The target is a PH domain-containing protein from the Terrabacteria group.

Target sequence: MKNVTKDERENWIINIENTASTISSQLGSAVVDGVFQRYGAHSVENLNPSDLPDVFSELYAIEADLR

Starting antibody Fv, numbered sequentially along each chain: VH: QVQLQESGPGLVKPSETLSLTCTVSGGSISSSTYFWGWIRQPPGKGLEWIGSIQSSGTTFYNPSLKSRVTISVDTSKNQFSLKMNSMTAADTAVYYCARLAFYLPTSPGYRPSAYFDYWGQGTLVTVSS VL: QSALTQPPSVSGAPGQRVAISCTGSSANIGAGYAVHWYQQLPRTAPKLLIYGNNKRPSGVPDRFSGSQSGTSASLVITGLQPEDEADYFCQSLEYGRFSFVFGTGTKVTVL

Every structure and change in binding described here comes from calculation, not experiment.

## Heavy-chain F102N

What does F102N do in CDR-H3? The starting design cannot be placed reliably on the target, so the phenylalanine's contacts are unknown. Predicted binding is reduced. The variant's position is also uncertain, leaving no contacts to explain the result.

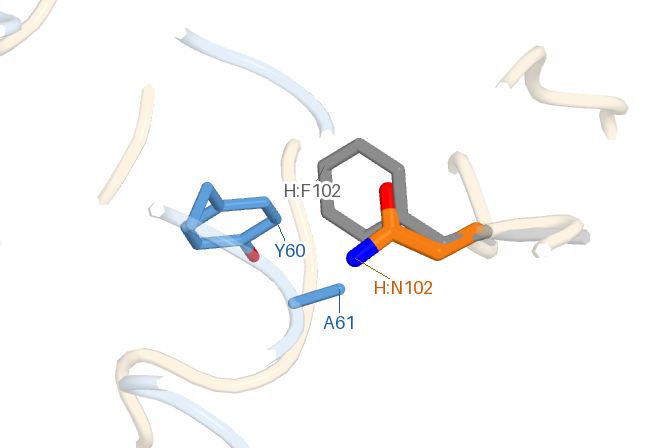
Heavy-chain F102N near target Y60 and A61, with the old binder overlaid on the new pose (old side chain gray, new orange, target blue). These views use one predicted model apiece and draw its polar contacts as dashes; only those that persist from model to model count as bonds in the text.

## Heavy-chain F60Y

How does F60Y fare in CDR-H2, where the original contacts are likewise unknown? The modelled interface improves, and this design becomes the reference. A credible pose emerges, with the tyrosine against target A61 and A64. Its added hydroxyl may suit a partly exposed site.

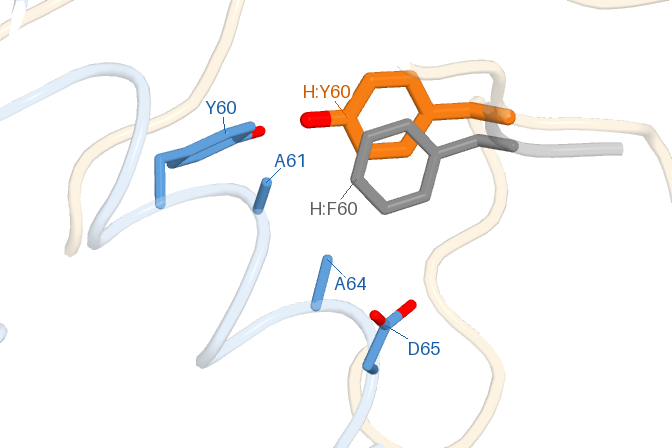
Heavy-chain F60Y with target Y60, A61, A64 and D65.

## Heavy-chain T33V

What follows from T33V, at a CDR-H1 threonine resting on target W12 and P53? Predicted binding is sharply reduced, and the pose becomes uncertain. Valine is similar in shape, so the missing hydroxyl probably matters, although it had no identified hydrogen bond to the target.

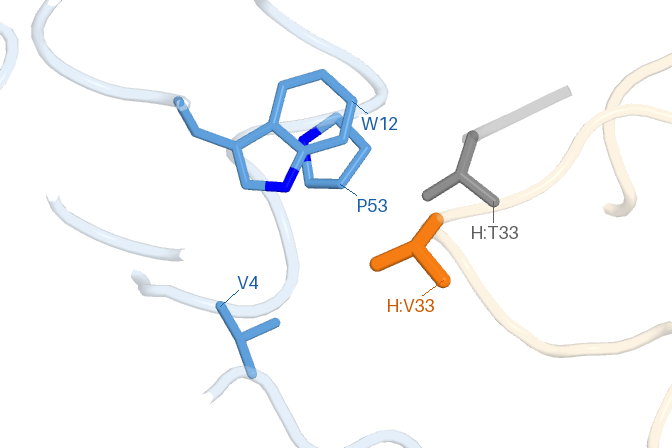
Heavy-chain T33V with target V4, W12 and P53.

## Light-chain G96D

What about G96D, at a CDR-L3 glycine that only grazes target R67? The mutation is predicted to strengthen binding and joins F60Y in the reference. Aspartate also just brushes R67, though its negative charge may complement the arginine. Elsewhere, heavy-chain S32 gains packing on target P53 and loses a hydrogen bond to the target's D54 backbone.

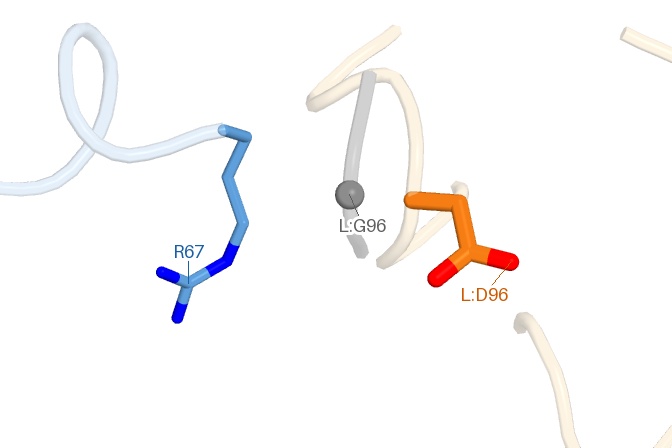
Light-chain G96D with target R67.

## Heavy-chain Y60E

What happens when Y60E replaces the CDR-H2 tyrosine, now lying against target Y60, A61 and A64? This design is a better predicted binder and takes over as the reference.

Glutamate packs only on A64 and sits near the like-charged target D65, so the benefit probably arises elsewhere. Three contacts appear: heavy-chain F35 with target Y60, heavy-chain Q54 with target S57, and light-chain F98 with target E63. Removing the ring may let these neighbours settle in.

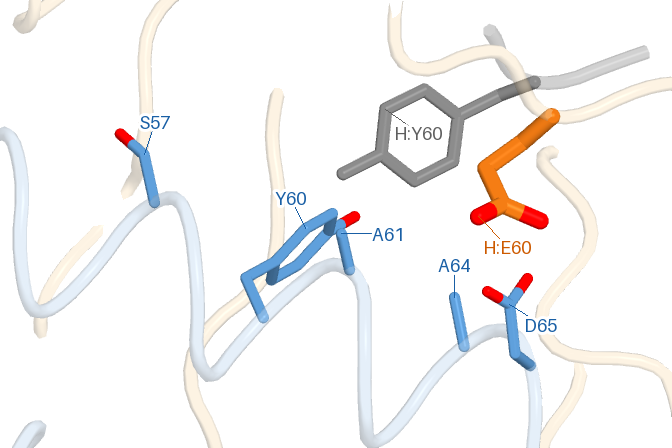
Heavy-chain Y60E with target S57, Y60, A61, A64 and D65.

## Heavy-chain S32Y

How does S32Y play out in CDR-H1? The serine packs on target P53 and D54, hydrogen-bonds to D54, and bonds to target S57 through its backbone. The calculation strongly disfavors the change. No dependable pose remains, perhaps because a ring cannot reproduce serine's compact polar fit.

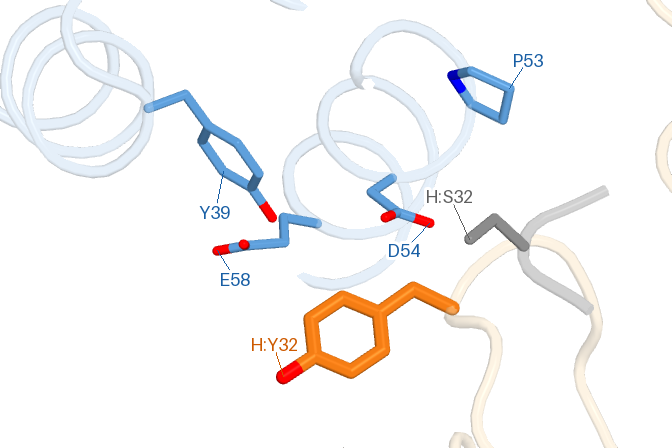
Heavy-chain S32Y with target Y39, P53, D54 and E58.

## Heavy-chain E60H

What does E60H do to a position that touches target A64 and lies near D65? The modelled interface deteriorates markedly. Histidine packs on target A61 and A64 and hydrogen-bonds to D65, but the three neighbouring contacts that arrived with glutamate vanish. They seem to outweigh the local gains.

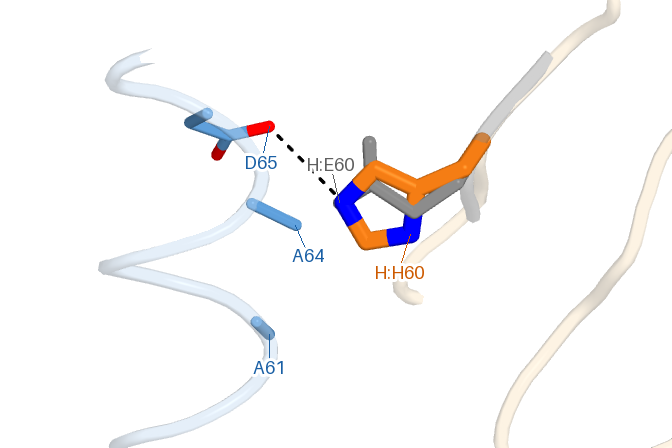
Heavy-chain E60H with target A61, A64 and D65.

## Light-chain Y95G

What comes of Y95G, at a CDR-L3 tyrosine that packs on target R67 and hydrogen-bonds to it through the backbone? Predicted binding is greatly reduced.

Glycine makes no lasting contact, and the pose shifts. Light-chain D96 takes over both interactions with R67 and heavy-chain Q54 gains a hydrogen bond to target S57. However, heavy-chain S32 loses its packing on target D54 and its bond to S57, and heavy-chain F35 leaves target Y60. The tyrosine probably helps orient the whole binder.

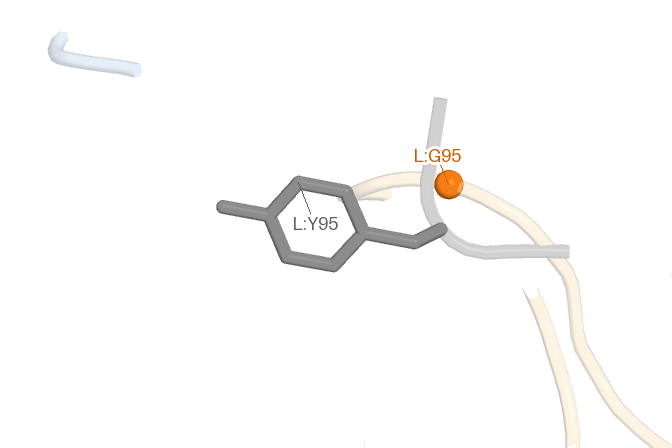
Light-chain Y95G, with the old binder overlaid on the new pose and no target residue near enough to draw.

## Heavy-chain F102S

What is the effect of F102S, now that this phenylalanine is modelled against target W12, F56, S57 and Y60? The design is a far poorer predicted binder, with no reliable placement. A small polar side chain presumably leaves this largely aromatic patch uncovered.

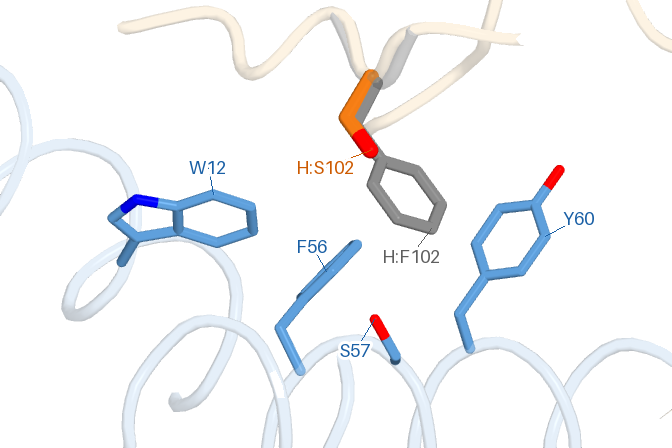
Heavy-chain F102S overlaid on the reference pose, with target W12, F56, S57 and Y60.

## Light-chain Y95Q

How does Y95Q compare with the tyrosine, which holds target R67 by packing and a backbone hydrogen bond? It is predicted to weaken binding greatly. Glutamine scarcely reaches R67, and the three contacts gained with heavy-chain Y60E disappear. Together with the glycine result, this suggests that arginine needs a broad ring to lie against.

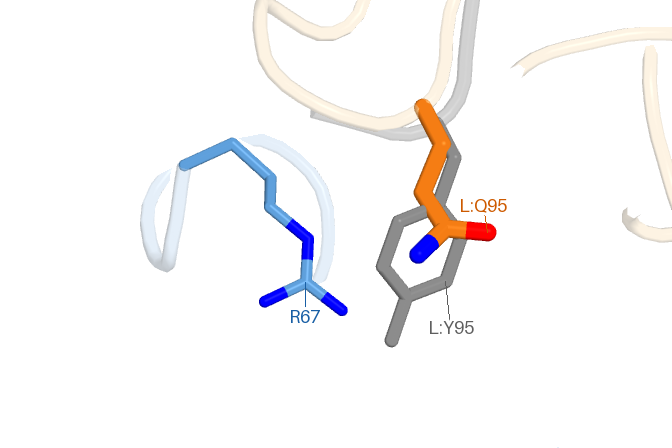
Light-chain Y95Q with target R67.

## Heavy-chain S32F

What does S32F make of the serine's site beside target P53, D54 and S57? Predicted binding is much reduced.

Phenylalanine packs on target D54 and E58 and keeps the backbone bond to S57, but cannot hydrogen-bond through its side chain. Heavy-chain T33 and L104 gain hydrogen bonds to target D54 and N11, respectively, while heavy-chain F35, Q54 and F102 lose packing on target Y60, S57 and W12. Bulk here appears to disturb the surrounding fit.

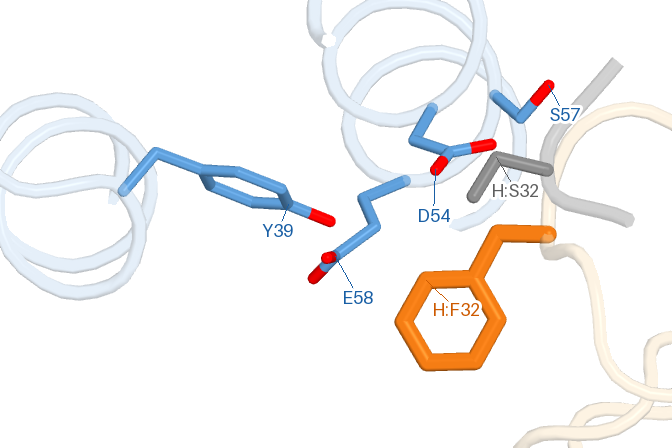
Heavy-chain S32F, with the old binder overlaid on the new pose, beside target Y39, D54, S57 and E58.

## Light-chain D96G

What if D96G restores glycine where aspartate only skims target R67? The modelled interface deteriorates sharply.

Glycine touches R67 just as lightly. Light-chain Y95 gains a hydrogen bond to target Q26 and heavy-chain R111 no longer sits near the like-charged R67, but light-chain F98 loses target Y60 and E63. Aspartate may act indirectly, steadying CDR-L3 or offsetting the two arginines.

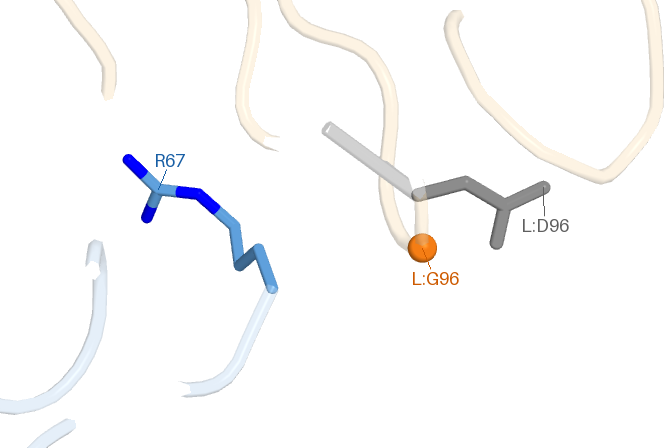
Light-chain D96G with target R67.

## Heavy-chain F102V

How does F102V fare against target W12, F56, S57 and Y60, the phenylalanine's partners? It is heavily disfavored by the calculation, and the pose is unresolved. Hydrophobicity alone seems insufficient, since valine lacks the ring's reach and flat face.

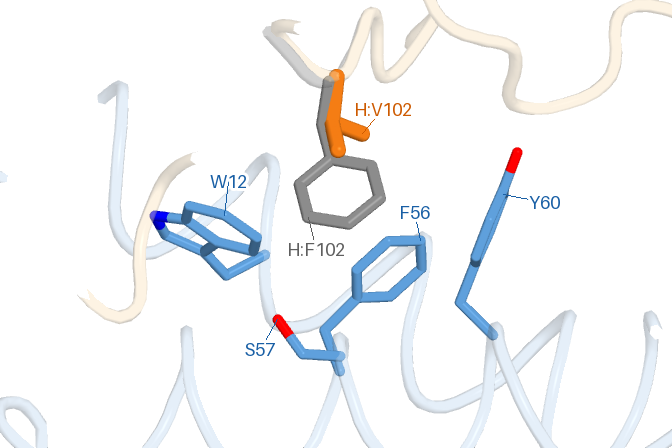
Heavy-chain F102V overlaid on the reference pose, with target W12, F56, S57 and Y60.

## Light-chain L93N

What does L93N change, at a CDR-L3 leucine in marginal contact with target Y60? Predicted binding is severely reduced, and the binder cannot be placed with confidence. So faint a contact does not explain this, though leucine may support the loop's shape.

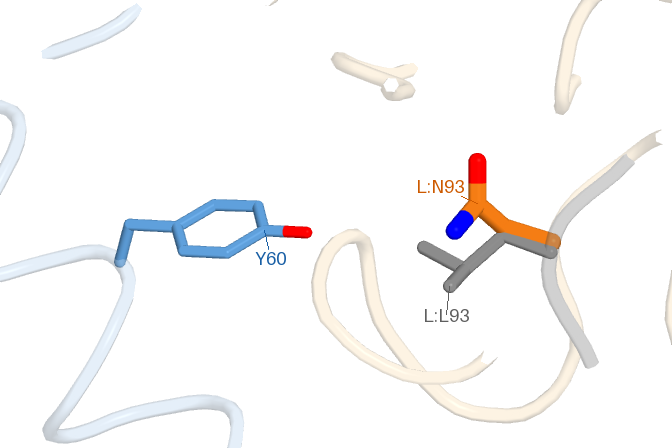
Light-chain L93N overlaid on the reference pose, with target Y60.

## Heavy-chain F102P

What happens with F102P, in place of the ring that spans target W12, F56, S57 and Y60? This design is a much poorer predicted binder and lacks a trustworthy pose. Like asparagine, serine and valine, proline offers no aromatic surface, and it may also distort CDR-H3.

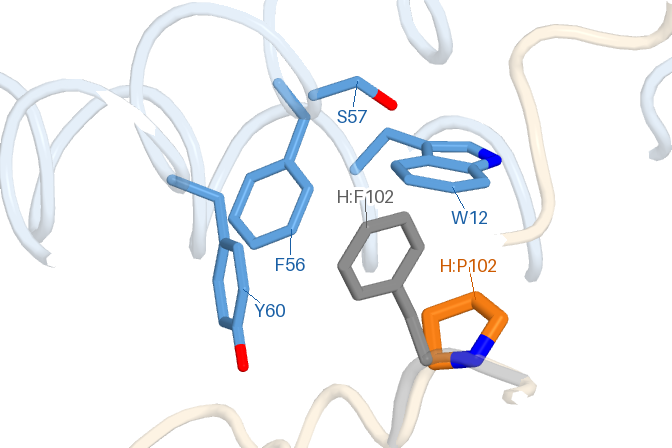
Heavy-chain F102P overlaid on the reference pose, with target W12, F56, S57 and Y60.

## Heavy-chain P105L

And P105L, at a CDR-H3 proline whose backbone hydrogen-bonds to target N15? The mutation is predicted to weaken binding substantially. The pose becomes uncertain, suggesting that proline's rigidity holds the loop in shape for that bond.

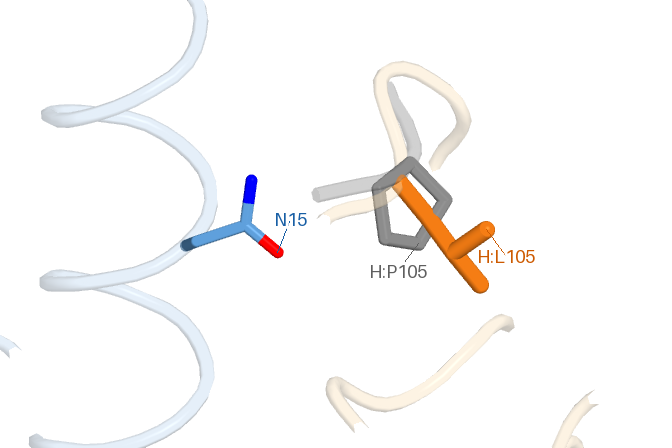
Heavy-chain P105L overlaid with target N15 in view.

## What this target wants

The best design carries heavy-chain F60E + light-chain G96D. It is a far better predicted binder than the start, although confidence in its modelled interface is only moderate.

Final sequence: VH: QVQLQESGPGLVKPSETLSLTCTVSGGSISSSTYFWGWIRQPPGKGLEWIGSIQSSGTTEYNPSLKSRVTISVDTSKNQFSLKMNSMTAADTAVYYCARLAFYLPTSPGYRPSAYFDYWGQGTLVTVSS VL: QSALTQPPSVSGAPGQRVAISCTGSSANIGAGYAVHWYQQLPRTAPKLLIYGNNKRPSGVPDRFSGSQSGTSASLVITGLQPEDEADYFCQSLEYDRFSFVFGTGTKVTVL

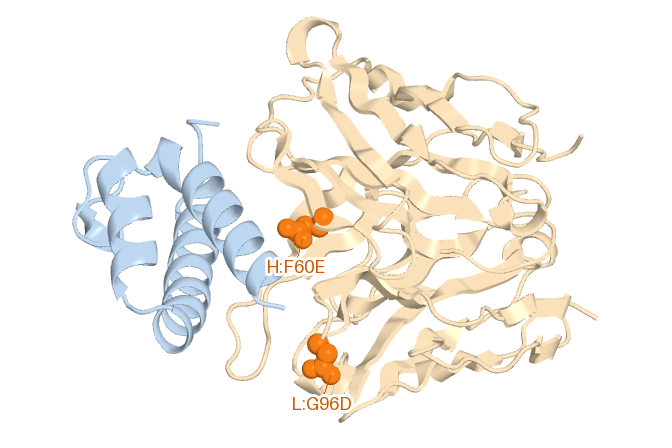
The final complex, with the target pale blue, the binder pale orange and the changed side chains as orange spheres.

The predictions favor an aromatic ring at heavy-chain 102, covering the target's helical patch of W12, F56 and Y60, and another at light-chain 95 against target R67. They also favor small hydroxyl-bearing residues at heavy-chain 32 and 33 near target P53, proline at heavy-chain 105, and leucine at light-chain 93. Heavy-chain L104 and light-chain F98 each pack on several target residues, but neither was varied.

Acidic residues do best among those tried at heavy-chain 60 and light-chain 96, apparently by helping their neighbours fit. The calculations argue against shrinking the two key rings, adding bulk at heavy-chain 32, or gaining a hydrogen bond at the expense of packing across the interface.